The target is a Cupin 2 conserved barrel domain-containing protein from Bacteroidia.

Target sequence: MKGELNSKILVNRPDKQVVLTIIHKDTEIDSFQSDDSVTLFVVGGKLKLHTRKESIILKEGQLLKLHKKVNYSFTTWKETVFLLTIVNR

Starting nanobody, numbered sequentially along its chain: QVQLVESGGGLVQAGGSLRLSCAASGATGRLNMMTWFRQAPGKEREFVAAVQLIAGLTTYLPSVKGRFTISRDNAKNTVYLQMSSLKPEDTAVYYCGGKDPDTNVYSDEQDYWGQGTQVTVSS

Structure prediction before any mutation:
Amino acid sequence: MKGELNSKILVNRPDKQVVLTIIHKDTEIDSFQSDDSVTLFVVGGKLKLHTRKESIILKEGQLLKLHKKVNYSFTTWKETVFLLTIVNR
Amino acid sequence: QVQLVESGGGLVQAGGSLRLSCAASGATGRLNMMTWFRQAPGKEREFVAAVQLIAGLTTYLPSVKGRFTISRDNAKNTVYLQMSSLKPEDTAVYYCGGKDPDTNVYSDEQDYWGQGTQVTVSS
């Protein structure tokens, strides 16, 4: 189904979460914001991250540390798989 | 075992607003995602909005984006769908679906379903 995302929780500890997410081509994740330390790693595909000021494209094998309290939206061109690692100090 | 119960449906005029609730009970620590679907008479069930319950990632059916907002109250194990600027074509039974953490990520099949709540938008 278009617009739907799927995920799997790989790690769920009080201080650390790792979430695998699969999104279909031409999908938008509307909003993501965190007060925690978050890194995003693209396992496969291609992901465009948007903020109010800029956009960044991540390809397979690339990693980005997201800024705390910044709102991001994500768009794709093709099926994309990524990991979010969330660390709650 | 998780049970999902939708509420908040009703009759509303076009341009109006409704807030749907999906309350989860039982072994709720197993929930990974909660998703709203809708089904109009004679049509297939369609995706409306989803939230990933750990990361808070959200996605929407394009036709409802900007009008509907999905959110979660972690303390109550409840997901909401705030619907505004409602149109007659939004008329449907709205269902809440849930997924376990260990489900197949390539399958769109839900592990749990609520019984649905009717939303009727008159012109």

All structures and binding effects described here are computed predictions, not experimental measurements.

## Design 1: I54L and K99S

The nanobody receives I54L in CDR2 and K99S in CDR3, and the modelled interaction gets much weaker. Originally, I54 rests against target I9, Q17 and V19, while K99 hydrogen-bonds to target N6. The mutant cannot be placed reliably on the target, so neither mutation can be singled out. The starting sequence remains the working design.

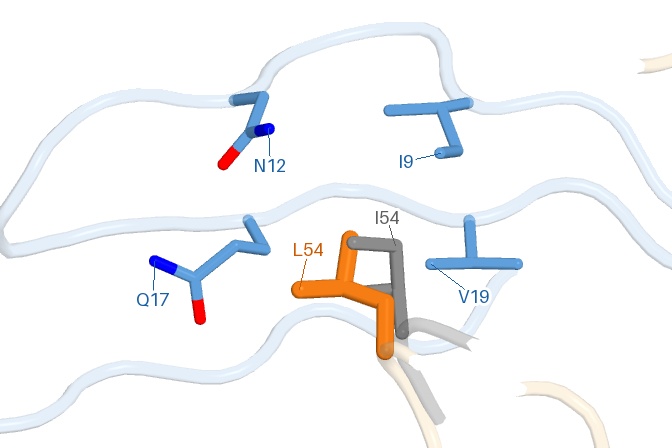
I54L beside target I9, N12, Q17 and V19, with the old side chain gray, the new one orange and target residues blue. The close-ups each come from a single predicted structure, whose polar contacts are dashed; some don't hold up in repeat predictions, and the text doesn't count them.

## Design 2: V105I and D108Y

Two CDR3 mutations, V105I and D108Y, strengthen the modelled interaction. Isoleucine keeps the backbone hydrogen bond to target N6 and exchanges contact with target K8 for the nonpolar L20. Tyrosine gives up aspartate's hydrogen bond to target N6 but lies against N6 and H24, bonding to the latter. It also removes a negative charge near target E4, which plausibly relieves repulsion. Both mutations enter the working design.

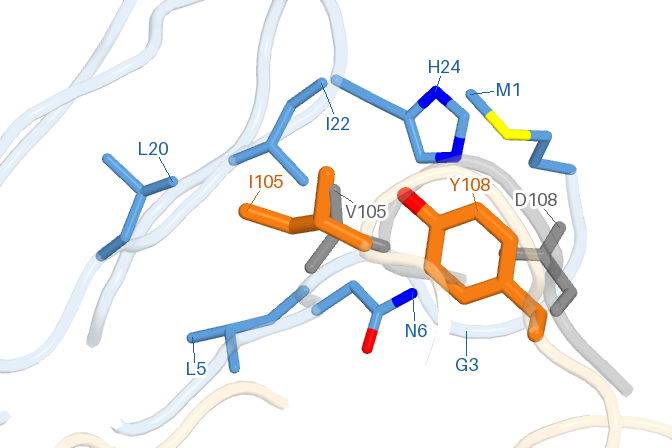
V105I and D108Y with target L5, N6, L20, I22 and H24.

## Design 3: N32Y and L57F

With N32Y in CDR1 and L57F in CDR2, the modelled interaction gets weaker. N32 hydrogen-bonds to both the backbone and side chain of target S7; tyrosine keeps the backbone bond but trades the other for one to N6. L57 occupies a largely hydrophobic target patch formed by T21, I29, F32, F74, F82 and L84, and phenylalanine loses T21. Either ring may fit poorly, and neither is kept.

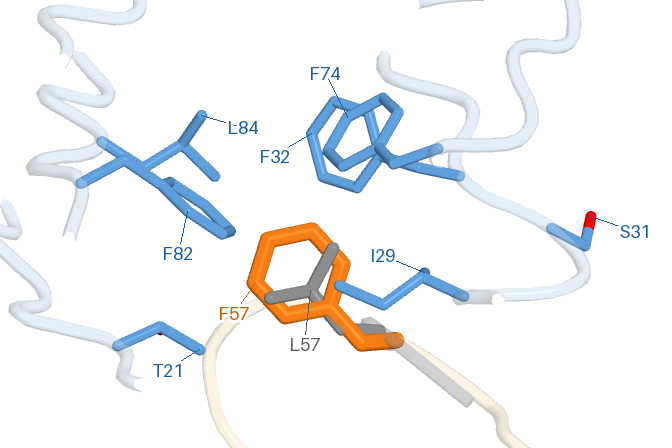
L57F among target T21, I29, F32, F74, F82 and L84.

## Design 4: I54V

I54V alone leaves the modelled interaction essentially unchanged. Valine is one carbon smaller than isoleucine but shares its branching next to the backbone, and it still reaches target I9, Q17 and V19. The extra carbon appears dispensable. With no clear gain, the working design retains I54.

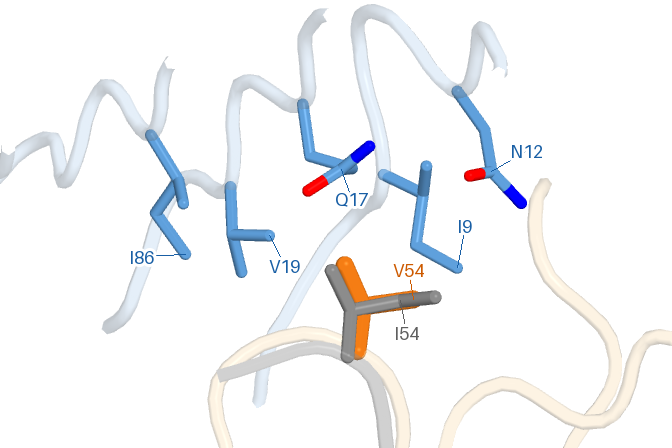
I54V near target I9, Q17 and V19.

## Design 5: P101I

The CDR3 mutation P101I makes little difference to the modelled interaction. Proline's contact with target I9 gives way to a backbone hydrogen bond between isoleucine and target K8. The gain and loss may roughly cancel, and proline stays.

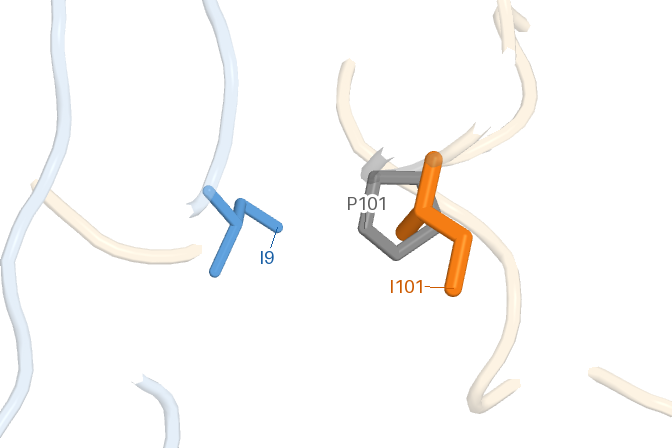
P101I beside target I9.

## Design 6: Y106F and Y108D

Combining Y106F with the reversion Y108D weakens the modelled interaction. Either ring at CDR3 position 106 contacts target I22. Aspartate at 108 hydrogen-bonds to target N6 and H24, but it lacks tyrosine's packing against them and again puts a negative charge near target E4. That makes Y108D the likelier cause, although the pair does not isolate it. Both tyrosines are retained.

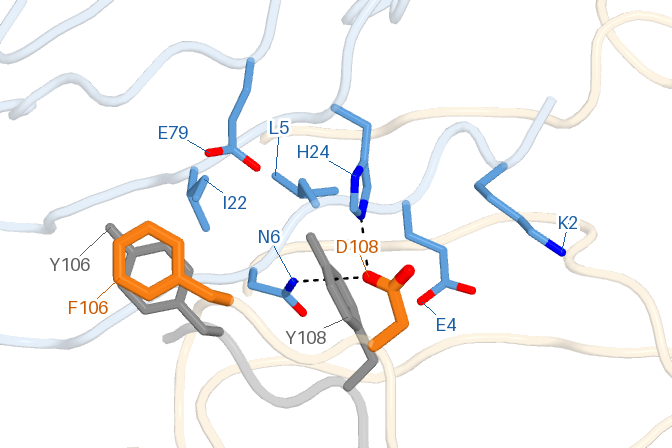
Y106F and Y108D with target E4, N6, I22 and H24.

## Design 7: I54G

After I54G, the modelled interaction is far weaker. Glycine only grazes target I9 and Q17 and no longer reaches V19. Nanobody Q52 gains hydrogen bonds to target S7 and T21, but these do not compensate. Since valine is tolerated, position 54 seems to need some nonpolar bulk; glycine may also loosen the loop. The mutation is discarded.

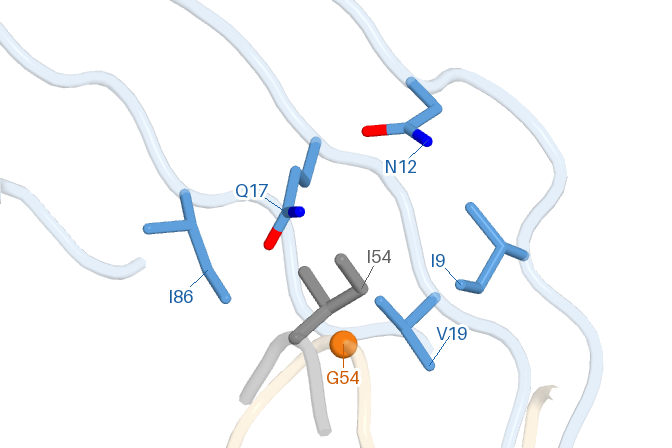
I54G near target I9, Q17 and V19.

## Design 8: M33I and I54V

Pairing M33I in CDR1 with I54V makes the modelled interaction stronger. Position 33 still contacts target L5, N6 and S7, and position 54 keeps its partners too. Elsewhere, nanobody K65 gains packing against target E28, and Y108 against target L5. Because I54V alone is neutral in this background, M33I probably supplies the gain, by itself or together with valine, perhaps because isoleucine is less flexible than methionine. Both are carried forward.

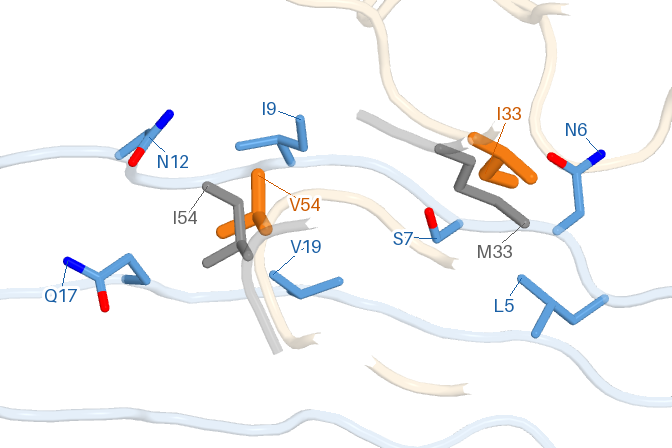
M33I and I54V with target L5, N6, S7, I9, Q17 and V19.

## Design 9: M34V and I105V

The modelled interaction weakens with M34V and the reversion I105V. CDR1 position 34 has no lasting target contact as either residue, so any effect there is presumably indirect. Valine at 105 keeps the backbone bond to target N6 but loses S7 and L20 while picking up K8. This suggests that isoleucine's longer reach is useful, though M34V may share responsibility. Neither mutation is adopted.

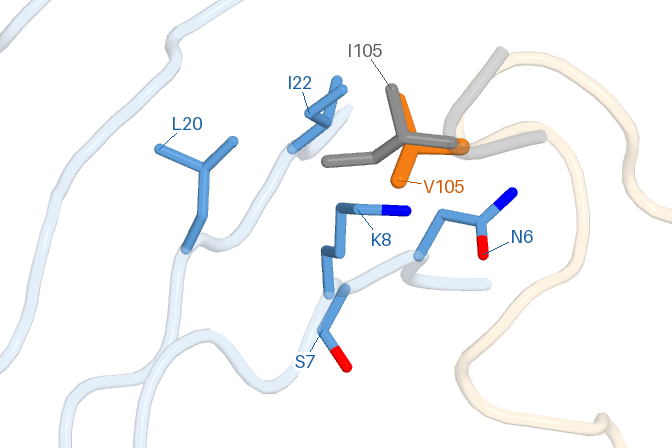
I105V beside target N6, S7, K8, L20 and I22.

## Design 10: T58S and D102Y

T58S in CDR2 and D102Y in CDR3 together give a weaker modelled interaction. T58 forms a backbone-to-backbone hydrogen bond with target D30, whereas serine makes only glancing contacts. Threonine's branched side chain may help hold the backbone in position. At 102, a faint contact with target K8 disappears, and tyrosine finds no stable partner. The working design is unchanged.

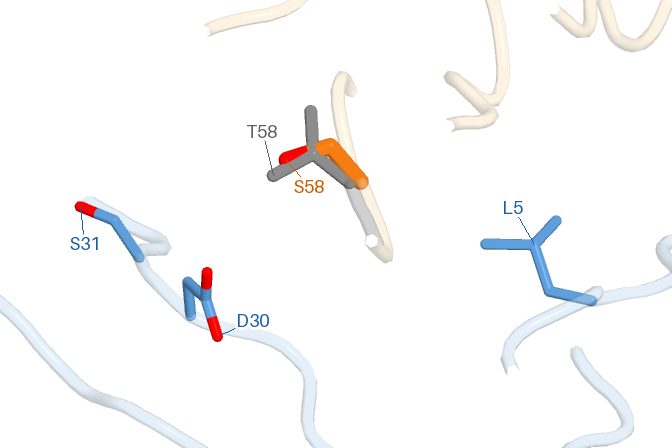
T58S near target L5, D30 and S31.

## Design 11: Y108H

On its own, Y108H weakens the modelled interaction. Tyrosine spans target E4, L5, N6 and H24 and hydrogen-bonds to H24, while histidine merely brushes M1, N6 and H24. The smaller, more polar ring apparently cannot cover this surface, so avoiding a negative charge is probably only part of what tyrosine offers. Y108 stays.

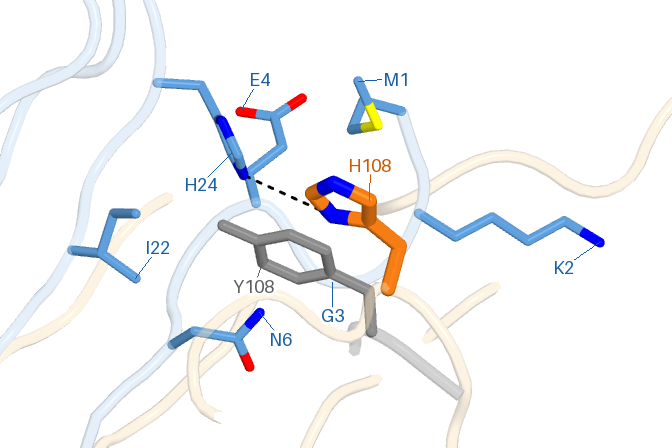
Y108H with target M1, E4, N6 and H24.

## Design 12: T59W and S107R

Introducing T59W in CDR2 and S107R in CDR3 makes the modelled interaction much weaker. Tryptophan keeps threonine's contacts with target L5 and I29 and adds F74, but loses a hydrogen bond to the backbone of target G3. Nanobody I33, Q52 and L57 also lose contact with target S7, V19 and T21, respectively. Arginine preserves serine's backbone bond to target N6, so crowding by tryptophan is the more apparent explanation, though unproven. Both are dropped.

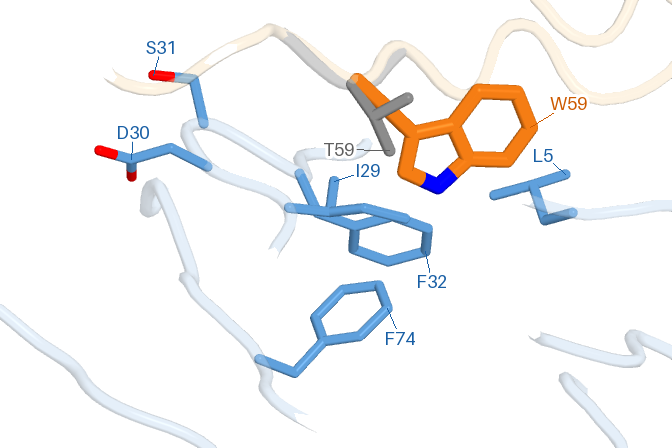
T59W near target L5, I29 and F74, with the old nanobody laid onto the new pose.

## Design 13: P101I

P101I returns, now in a working design carrying I33 and V54, and the modelled interaction gets stronger. Isoleucine again forms a backbone hydrogen bond with target K8; unlike proline, it has a backbone NH to offer. Nanobody A55 gains contact with target V19, while I33 loses target S7. Here proline only skims target K8 and I9, so replacing it may cost less than in Design 5. P101I joins the working design.

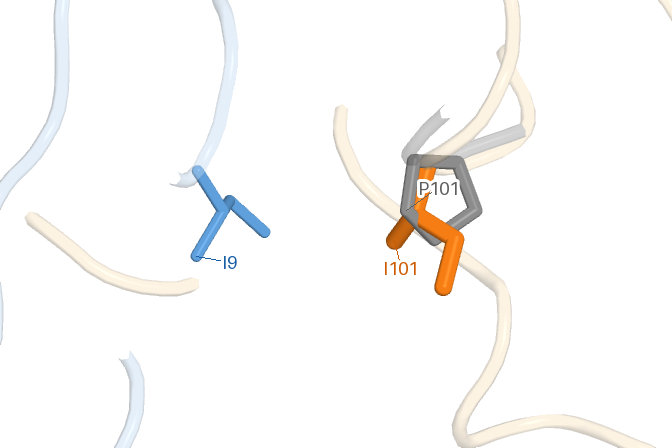
P101I next to target I9.

## Design 14: A55F and L57Y

The CDR2 mutations A55F and L57Y weaken the modelled interaction. Alanine contacts only target V19, whereas phenylalanine spreads onto Q17, F32, L84, I86 and their neighbors. Tyrosine adds a hydrogen bond to target T21 but loses F82. Meanwhile, nanobody Q52 loses target L5 and V19, and T58 loses a hydrogen bond to the backbone of target D30. The larger rings may gain their contacts by displacing the rest of the loop. Neither is kept.

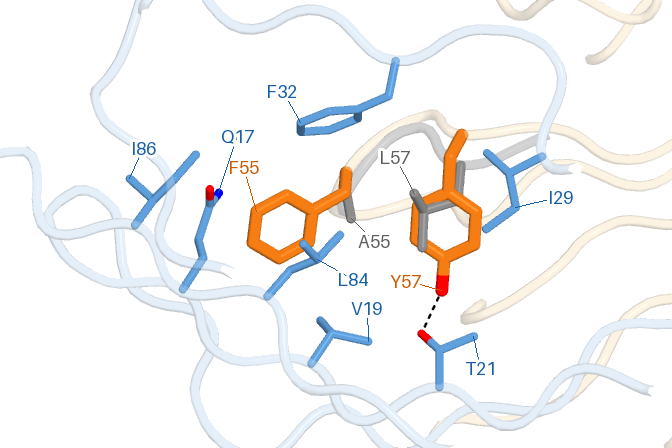
A55F and L57Y among target Q17, V19, T21, I29, F32, L84 and I86.

## Design 15: D102A and Y108W

With D102A and Y108W, the modelled interaction stays about level. Position 102 remains marginal, just grazing target K8. Tryptophan covers the same target residues as tyrosine and adds I22, but the hydrogen bond to H24 goes, as does that between nanobody K99 and target N6. Broad aromatic coverage may therefore matter more than the particular bond. The working design keeps D102 and Y108.

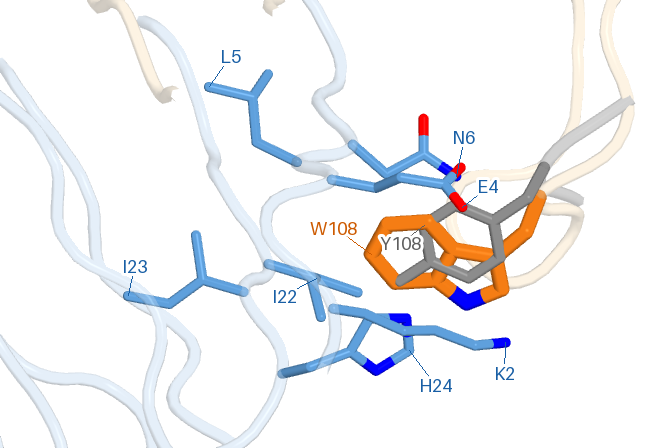
Y108W with target E4, L5, N6, I22 and H24.

## Design 16: N32Y and L57E

A far weaker modelled interaction follows N32Y and L57E. The nanobody shifts on the target: position 32 leaves target S7 and I9 for L63, and position 57 leaves its hydrophobic patch for target V43 and L83. Burying a charged glutamate among nonpolar residues is costly, which could explain why this pair fares worse than N32Y with L57F. Both mutations are rejected.

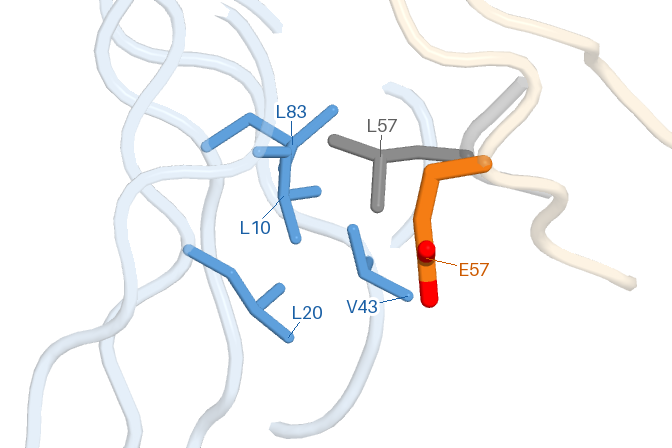
L57E near target V43 and L83, with the old nanobody laid onto the new pose.

## Design 17: I33Q and V54F

I33Q and V54F also weaken the modelled interaction greatly. Glutamine adds hydrogen bonds to target L5 and S7 but loses isoleucine's contact with N6. Phenylalanine keeps target I9 and exchanges Q17 and V19 for N12. Nanobody N32, L57 and T58 lose interactions as well. The ring may be too large for its site, and glutamine's bonds may not repay the cost of shedding water. Neither is carried forward.

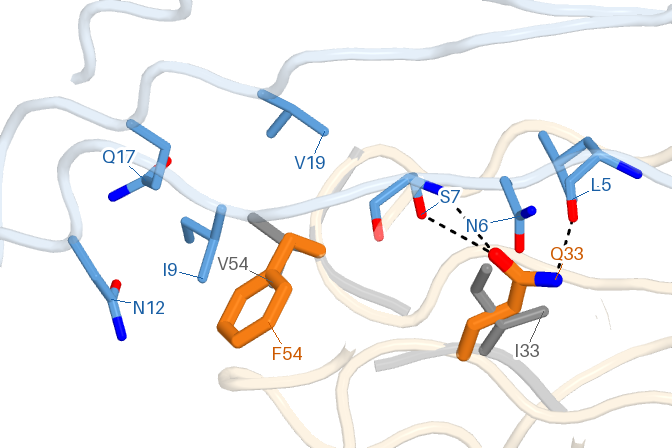
I33Q and V54F with target L5, N6, S7, I9, N12, Q17 and V19.

## The final design

Design 13 is the best overall. It carries M33I, I54V, P101I, V105I and D108Y, its interface is confidently predicted, and its modelled interaction is much stronger than that of the starting nanobody.

Final sequence: QVQLVESGGGLVQAGGSLRLSCAASGATGRLNIMTWFRQAPGKEREFVAAVQLVAGLTTYLPSVKGRFTISRDNAKNTVYLQMSSLKPEDTAVYYCGGKDIDTNIYSYEQDYWGQGTQVTVSS

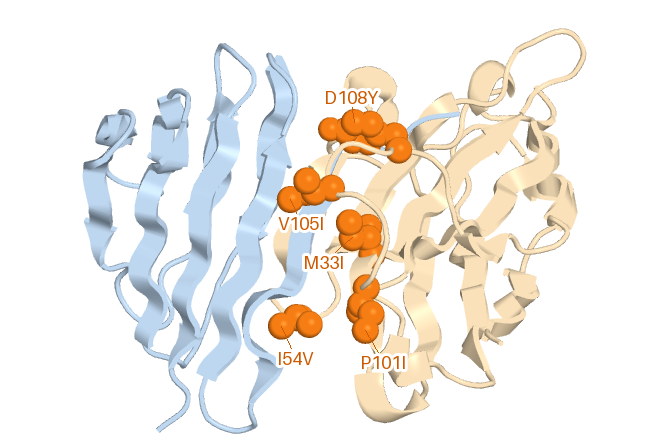
The final complex, with the target pale blue, the nanobody pale orange and side chains that differ from the start as orange spheres.

## What this target wants from a binder

In CDR1 and CDR2, the predictions favor moderately sized aliphatic side chains: isoleucine at 33 against target L5 and N6, valine or isoleucine at 54 against target I9, Q17 and V19, and leucine at 57 in the patch around target I29, F32, F82 and L84. The best models also retain hydrogen bonds from N32 to target S7 and from T58 to target D30, along with salt bridges from framework K65 to target E28 and D30.

In CDR3, they favor backbone hydrogen bonds from I101 to target K8 and from I105 and S107 to target N6, although the benefit of I101 depends on the surrounding sequence. Isoleucine at 105 reaches target L20 and I22, and position 108 suits a large aromatic side chain, tyrosine or possibly tryptophan.

The predictions argue against glycine at 54 and histidine at 108. Less directly, because the evidence comes from paired mutations, they also disfavor negative charge at 57 or 108 and bulky rings at 32, 54, 55, 57 or 59, even where those rings add contacts of their own.